Researcher: A loop phenylalanine stands out among the aliphatic side chains of this site on a bacterial peptidyl-prolyl cis-trans isomerase. The design against it is a 77-residue minibinder.

The target sequence is: MRRVLEGDTVSLHLVARVAGTGELLDSTRETNEPLSFVVGRHTVIPGLEDAVTGMSVGEVRSVDVSPERAFGLRDERRVTEIERDRVPPEAEEGDILRVDGAPMKVIEITGSFVVVDGNHPLAGKALSLEVELLDIAGVAPAAGGAPA

The starting binder is: NPPPVNEVRLPNGIVVRTFVREDGDDVRVIKRELDEETGEERESVVVLPKAEMIRFMARKVIRGGPPDLSDLYDEFQ

Modelled complex:
């Protein structure tokens, strides 16, 4: 039975929820549009690559994904103060600004500084993933896979 | 005016800027279109639950998209 290895292209359904609360974050089943990617290219979260590795077509796997393998840990270095004069006077708490090319949320405004948070809103959260493997691309095509 | 989360210049000379503001359990997504030839400006606002913005951002990261909010207005209009 063929199993997913690094370098394979996979097609799958996934359902992702916040671990513990069960809050739905993503579902390919809602749109019936499978996700495809090459395993080991780091184009999806590491926890999804971990989950799909070793699966066979038709297998359903449920895993918990640590924050480090999902959205990352919360990094307090991404919470910074910027000079008030770098931020428009009309800015308000809750505004999302682009600071040095990155989105940052204004979490506090003082007379001298604005505190901005560059963390993903889900930084520090674990995920619950359900993965159904639909296909492993790169399996020799049934019609044209004969060796030369 | 606050800095936008996204700015796109359209082929017709319209500059589209997108702004995002969290307000309690809601998010206001503001699209401003500036016609640089005439100076005319139009503004459209979509309000969505904050949970839906968080889902949008989560999906982008899970599936390997860039962590940006540029498509948020169109997703929820």
């Amino acid at each position: 039975m063929r199993r997913v290895l690094e370098g394979d292209t996979v097609s799958l359904h996934l359902v992702a929820r916040v671990a513990g609360t069960g809050e739905l974050l993503d579902s390919t089943r809602e749109t019936n549009e499978p996700l495809s990617f090459v395993v080991g290219r780091h184009t999806v979260i590491p926890g999804l690559e971990d989950a799909v590795t070793g699966m066979s077509v038709g297998e359903v796997r449920s895993v918990d994904v640590s924050p480090e393998r999902a959205f990352g840990l919360r990094d307090e270095r991404r919470v910074t103060e910027i000079e008030r004069d770098r931020v428009p006077p009309e800015a308000e708490e809750g505004d999302i600004l682009r600071v040095d090319g990155a989105p940052m949320k204004v979490i506090e405004i003082t007379g001298s500084f604005v505190v901005v948070d560059g963390n993903h809103p889900l930084a520090g959260k674990a995920l619950s993933l359900e993965v159904e493997l639909l296909d492993i691309a790169g399996v020799a095509p049934a019609a044209g896979g004969a060796p030369a | 005016n606050p800095p936008p989360v996204n700015e796109v210049r359209l082929p017709n000379g319209i500059v589209v800027r997108t702004f995002v503001r969290e307000d309690g359990d809601d998010v206001r997504v503001i699209k401003r279109e500036l016609d640089e030839e005439t100076g005319e400006e139009r503004e459209s606002v979509v309000v969505l639950p904050k949970a839906e913005m968080i889902r949008f951002m989560a999906r982008k990261v899970i599936r390997g998209g860039p962590p940006d909010l540029s498509d948020l207005y169109d997703e929820f209009q």

How does it sit?

Modeller: Its first helix lies against target Leu25, Ile45 and that phenylalanine, Phe71, while its second strand pairs with the target strand around Ile96. All the structures and outcomes here come from computation, with no experimental test behind them. Each candidate is compared with the working design, the best so far. Replacements are in the binder, and the residues they touch are the target's.

Researcher: Take N6W+R63T. Asn6, in the N-terminal loop, grazes Arg98. Arg63, on the first helix, salt-bridges Asp26 and rests on Leu35.

Modeller: Predicted affinity falls. Trp6 lies against Arg86, Val87 and Pro88, but Thr63 only brushes Thr43, and the binder shifts. The lost salt bridge may outweigh the new packing, though the two effects aren't separated.

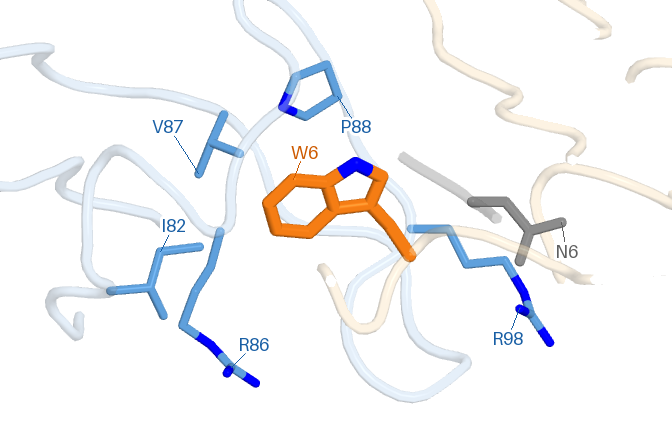
N6W near target Arg86, Val87 and Pro88, with the old side chain gray, the new one orange and target residues blue. Each close-up shows one of several predicted models, with close polar atoms joined by dashes; a bond that most other predictions lack is treated as absent in the text.

Researcher: What about F19W? Phe19, on the second strand, has no lasting contact.

Modeller: This is expected to be a stronger binder, and it becomes the working design. The larger indole reaches Asp95 and Leu97, plausibly covering surface the phenyl ring misses. Binder Val5 also gains contacts with Ile82 and Arg86, while binder Glu22 lets go of Gly94 and Lys105.

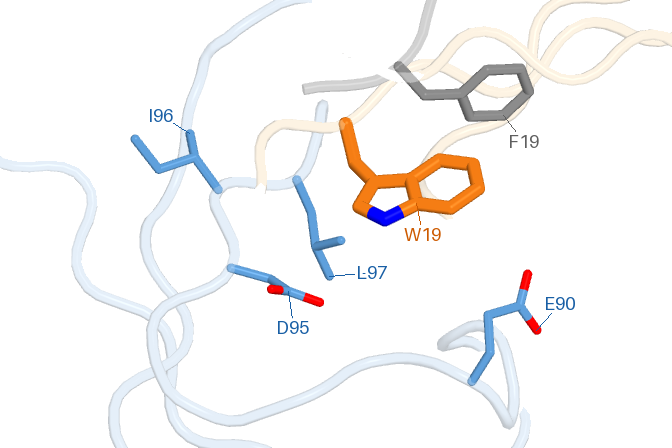
F19W with target Asp95, Ile96 and Leu97.

Researcher: And R59K+V61L, in the first helix? Arg59 leans on Asp26, and Val61 on Phe71.

Modeller: The calculation disfavors the pair. Both contacts persist and Leu61 adds His120, but binder Ile62 loses Leu127. Leucine may nudge the helix out of its seat, although the lysine could also contribute.

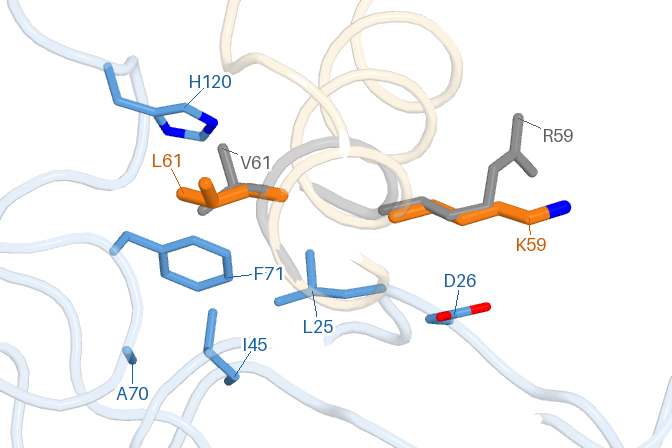
R59K+V61L near target Asp26, Phe71 and His120.

Researcher: How does V5I+N6D fare? Loop residue Val5 now touches Ile82, Arg86, Val87 and Val99, with a backbone hydrogen bond to Arg86. Asn6 touches Pro88 and Leu97 and hydrogen-bonds to Arg98.

Modeller: It is predicted to impair binding. Ile5 is left with a backbone hydrogen bond to Arg98, which Asp6 hardly reaches. The loop seems to need a close fit that one or both replacements spoil.

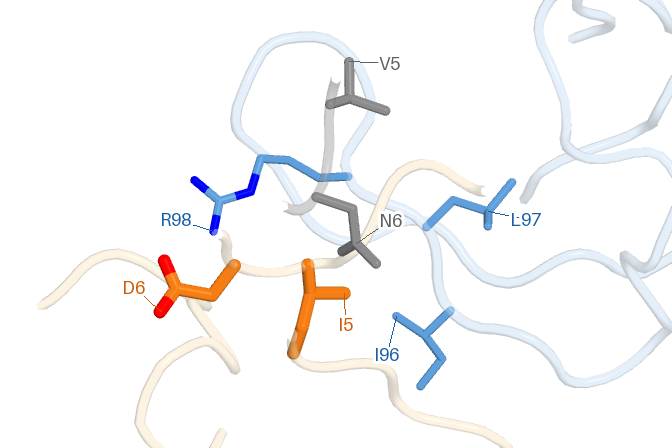
V5I+N6D with target Ile96, Leu97 and Arg98.

Researcher: Consider A58K. Ala58, in the first helix, sits against Leu25 and Phe71.

Modeller: Predicted affinity falls sharply, and no reliable binding arrangement emerges. A methyl group suits that hydrophobic spot, whereas lysine probably lacks room and would bury a charge.

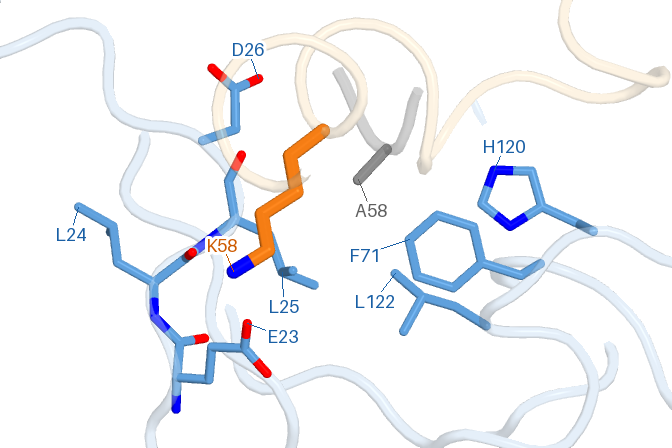
A58K overlaid on the earlier pose, near target Leu25 and Phe71.

Researcher: What of M53I+R63E, in the same helix? Met53 contacts Ile96, and Arg63 has its Asp26 salt bridge and Leu35 contact.

Modeller: That should be a much weaker binder, by prediction. Ile53 loses Ile96, Glu63 just skims Leu35 and Thr43, and binder Ile54 leaves Pro121 and Leu122. Shorter reach at 53 and an acid near Asp26 are both plausible causes.

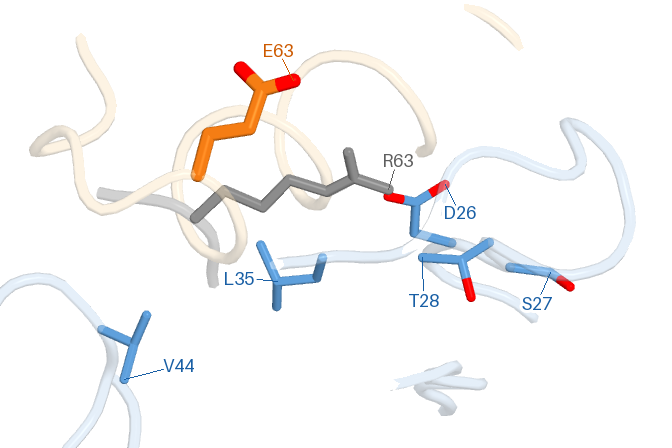
R63E near target Asp26 and Leu35.

Researcher: Then P2E. Pro2, in the N-terminal loop, rests on Arg86.

Modeller: It is strongly disfavored by the calculation. Glu2 salt-bridges Arg86 and hydrogen-bonds to the Asp100 backbone, but sits near that aspartate's negative charge. Binder Val5 loses Ile82 and Arg86, so the new bonds seem to come at the cost of the loop's fit.

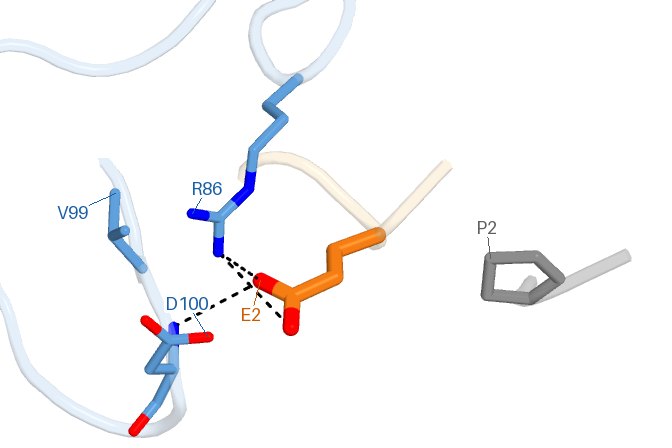
P2E with target Arg86, Val99 and Asp100.

Researcher: And P67F? Pro67, in the loop after the first helix, touches Pro103.

Modeller: Predicted affinity is essentially unchanged, so the proline stays. Phe67 meets the same Pro103, and its larger ring apparently finds little more to cover.

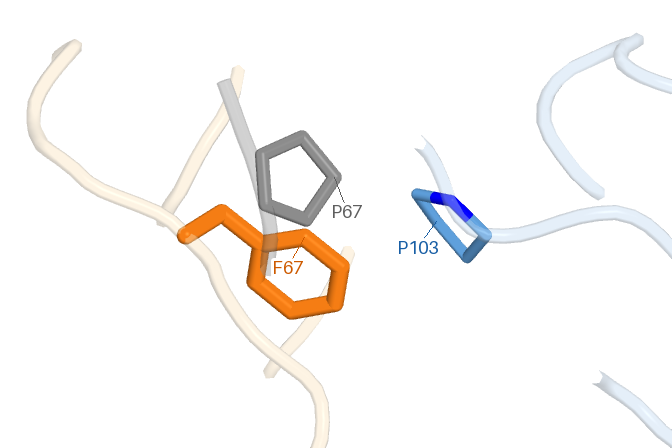
P67F beside target Pro103.

Researcher: What does I62A do? Ile62, in the first helix, nestles among Ile45, Phe71 and Leu127, with a backbone hydrogen bond to Ile45.

Modeller: It is expected to reduce affinity greatly. Ala62 holds none of those contacts, even the backbone bond, and binder Ala58 loses Leu25. Isoleucine's bulk probably fills this hydrophobic pocket and seats the helix.

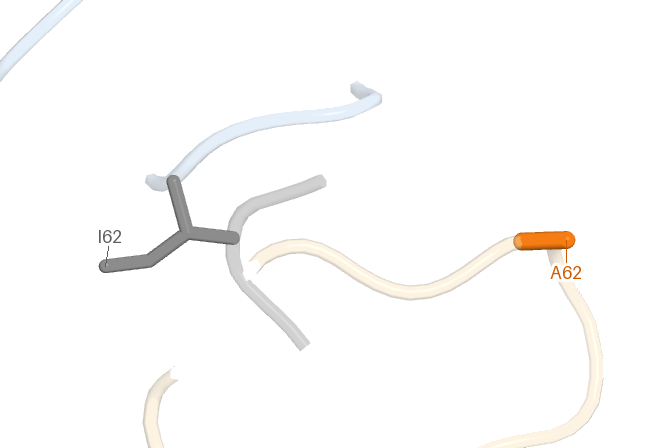
I62A, with no target residue near enough to draw.

Researcher: Take V61I+R63K. Val61 touches Phe71, while Arg63 engages Asp26 and Leu35.

Modeller: The prediction is a weaker binder. Ile61 adds His120 and binder Ile62 loses Leu127, as in the Leu61 candidate. Lys63 keeps Leu35 but not the salt bridge, so positive charge alone may not substitute for arginine's reach. Either replacement could be responsible.

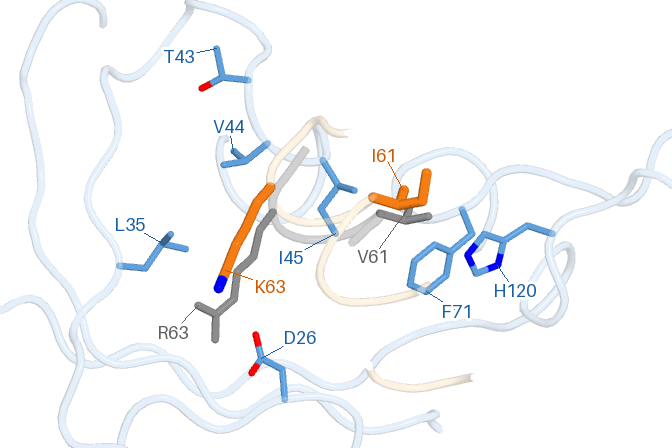
V61I+R63K near target Asp26, Leu35, Phe71 and His120.

Researcher: How about V8A? Val8, on the first strand, lies against Arg98.

Modeller: Predicted affinity falls. Ala8 makes no persistent contact, perhaps being too short to reach the arginine. Valine also suits a strand better than alanine does.

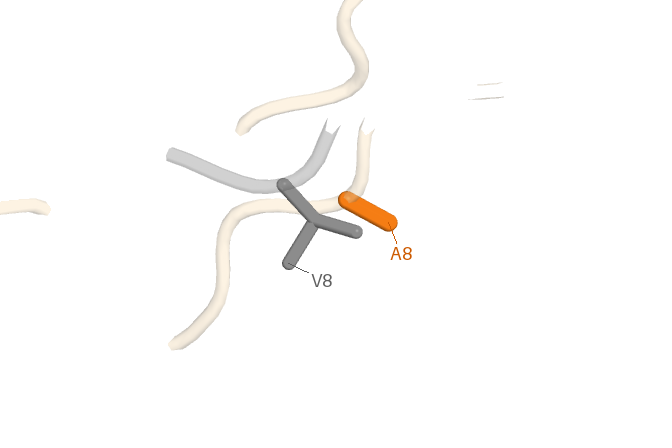
V8A, with no target residue within drawing range.

Researcher: And N1Q? Asn1, at the tip of the chain, has no regular partner.

Modeller: The calculation favors it, and it joins Trp19 in the working design. Gln1 has no partner either, while binder Asn6 loses Leu97 and binder Val8 loses Arg98. The contacts don't explain this gain.

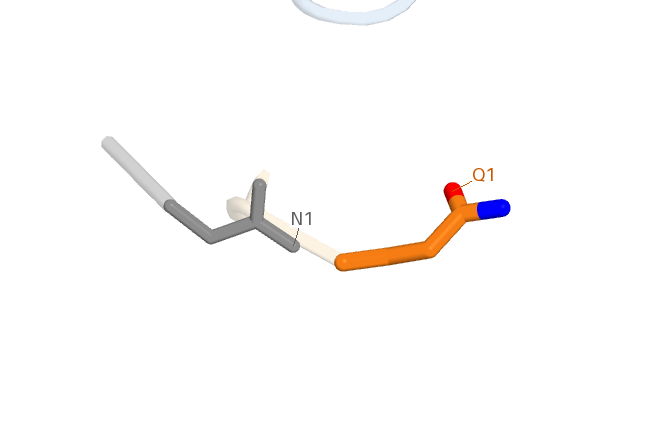
N1Q, with no target residue close enough to show.

Researcher: What about T18I? Thr18, on the second strand, rests on Arg98 and pairs with its backbone.

Modeller: Predicted binding is about level, so the working design stands. Ile18 only grazes Arg98 here. Both side chains are beta-branched and suit a strand, which may make them interchangeable.

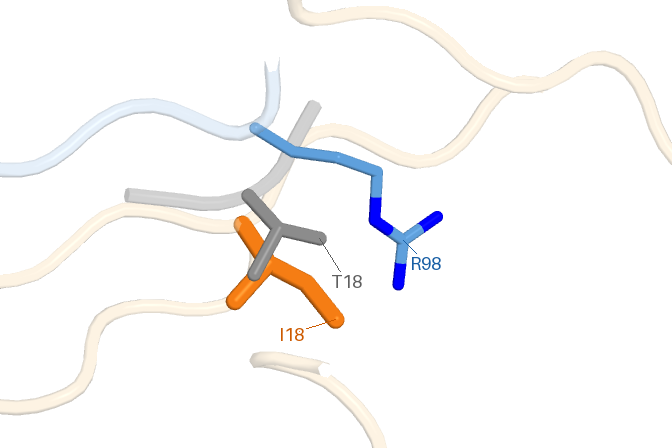
T18I beside target Arg98.

Researcher: Consider V20S+P67R. Val20, on the second strand, packs against Ile96 and pairs with its backbone. Pro67 currently touches His120.

Modeller: This is predicted to impair binding severely. Ser20 loses Ile96, Arg67 reaches Phe71 and the Ala70 backbone, and the binder shifts, its N-terminal prolines leaving Arg86 and Pro88. Small, polar serine may undo the strand pairing, but the arginine could share responsibility.

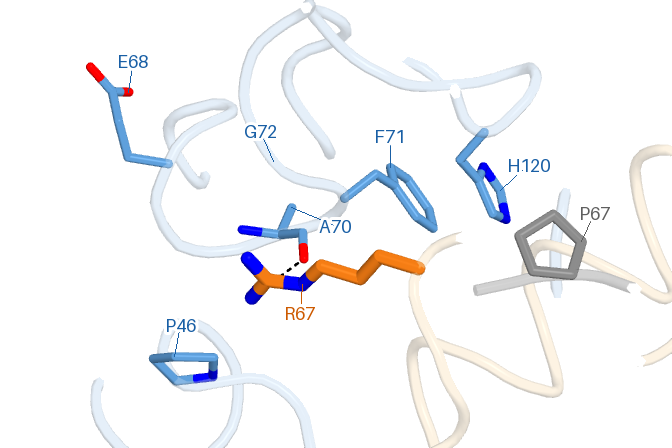
P67R near target Ala70, Phe71 and His120.

Researcher: And V61T alone, where valine meets Phe71?

Modeller: It is expected to reduce affinity. Thr61 keeps Phe71 and gains packing and a hydrogen bond with His120. Burying a hydroxyl beside the aromatic ring may cost more than that bond returns.

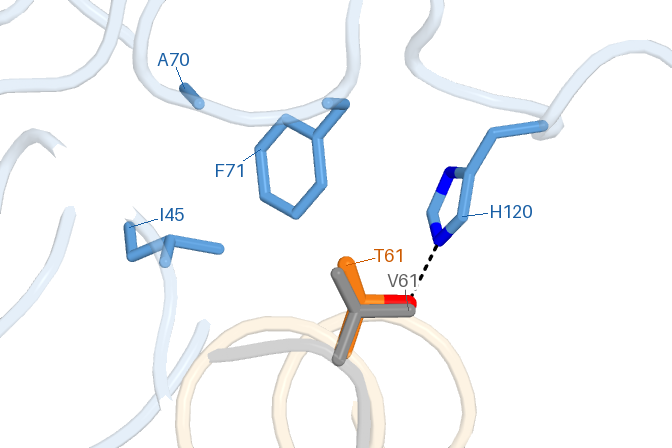
V61T with target Phe71 and His120.

Researcher: How does P4Y+T18I fare? Pro4, in the N-terminal loop, touches Pro88, and Thr18 has its packing and backbone bond with Arg98.

Modeller: Predicted affinity rises, and both enter the working design. Tyr4 spreads across Arg86, Val87, Pro88 and Pro89, while Ile18 preserves the Arg98 contacts. Since T18I alone is neutral, the tyrosine likely supplies the gain, as aromatic rings stack well on prolines.

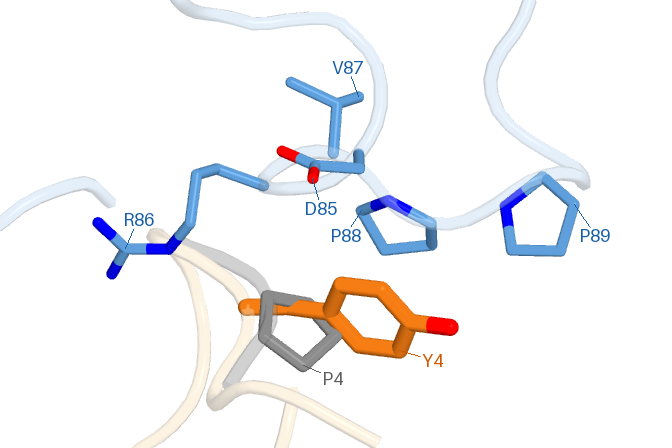
P4Y beside target Arg86, Val87, Pro88 and Pro89.

Researcher: What of V20I? Val20 still packs on Ile96 and bonds to its backbone.

Modeller: A weaker binder is expected. Ile20 keeps the backbone bond but loses the packing, and binder Arg17 leaves Pro88. Even an extra methylene seems to disturb the fit between the strands.

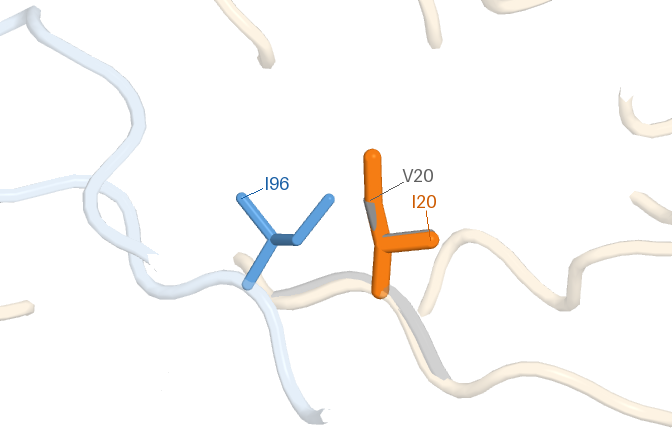
V20I beside target Ile96.

Researcher: And D68S? Asp68, in the loop before the second helix, salt-bridges Arg98.

Modeller: The calculation is roughly indifferent, so aspartate stays. Ser68 has no stable contact and binder Ile18 loses its backbone bond to Arg98, but binder Val8 and Ser70 pick up that arginine, possibly compensating.

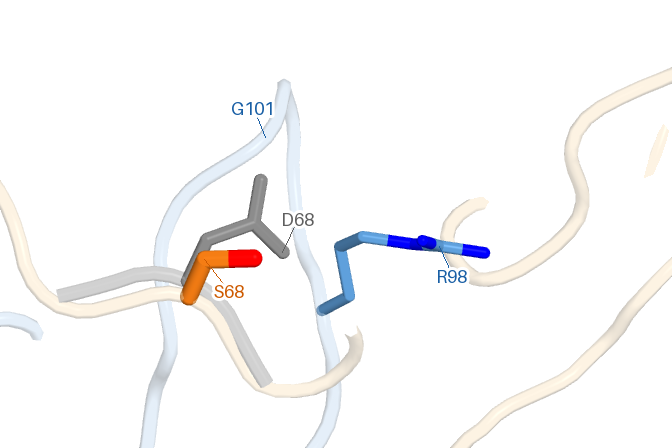
D68S near target Arg98 and Gly101.

Researcher: Which design comes out best overall?

Modeller: The one carrying N1Q+P4Y+T18I+F19W. It is predicted to bind far more strongly than the starting design, with a confidently modelled interface.

Its sequence is: QPPYVNEVRLPNGIVVRIWVREDGDDVRVIKRELDEETGEERESVVVLPKAEMIRFMARKVIRGGPPDLSDLYDEFQ

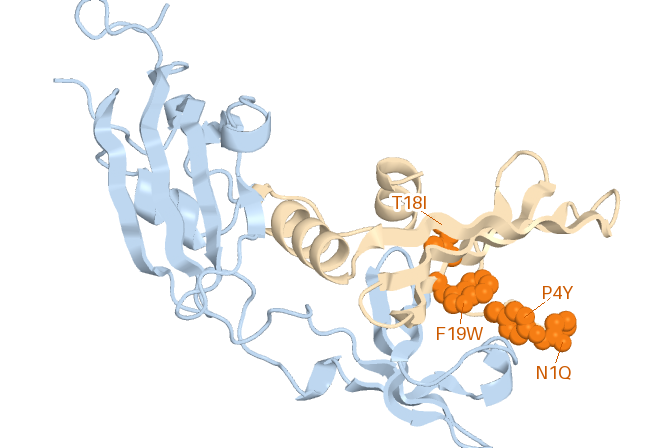
The whole final complex, with the target pale blue, the binder pale orange and the side chains that differ from the start as orange spheres.

Researcher: So what does this target want from a binder?

Modeller: The predictions favor a closely fitted helix over the hydrophobic patch around target Phe71. That means tiny Ala58 against Leu25, compact, nonpolar Val61 against Phe71, and bulky Ile62 among Ile45, Phe71 and Leu127. Binder Arg63 pairs with Asp26 at the edge, and every candidate replacing it is disfavored, though each carries a second change.

They also favor backbone pairing with target Ile96 and Arg98, with valine at binder position 20 and either threonine or isoleucine at 18. Large aromatics suit the flanks, with Trp19 on Leu97 and Tyr4 over Pro88 and Pro89, while binder Pro2 and Val5 appear to help seat the N-terminal loop by Arg86. Binder positions 67 and 68 tolerate some change, and the preference for Gln1 is unexplained.

The calculations argue against a long charged side chain at 58, shrinking 62 or 8, enlarging 20, and making 61 polar or, less certainly, larger. They also discourage adding a salt bridge or hydrogen bond where it disturbs an existing close fit.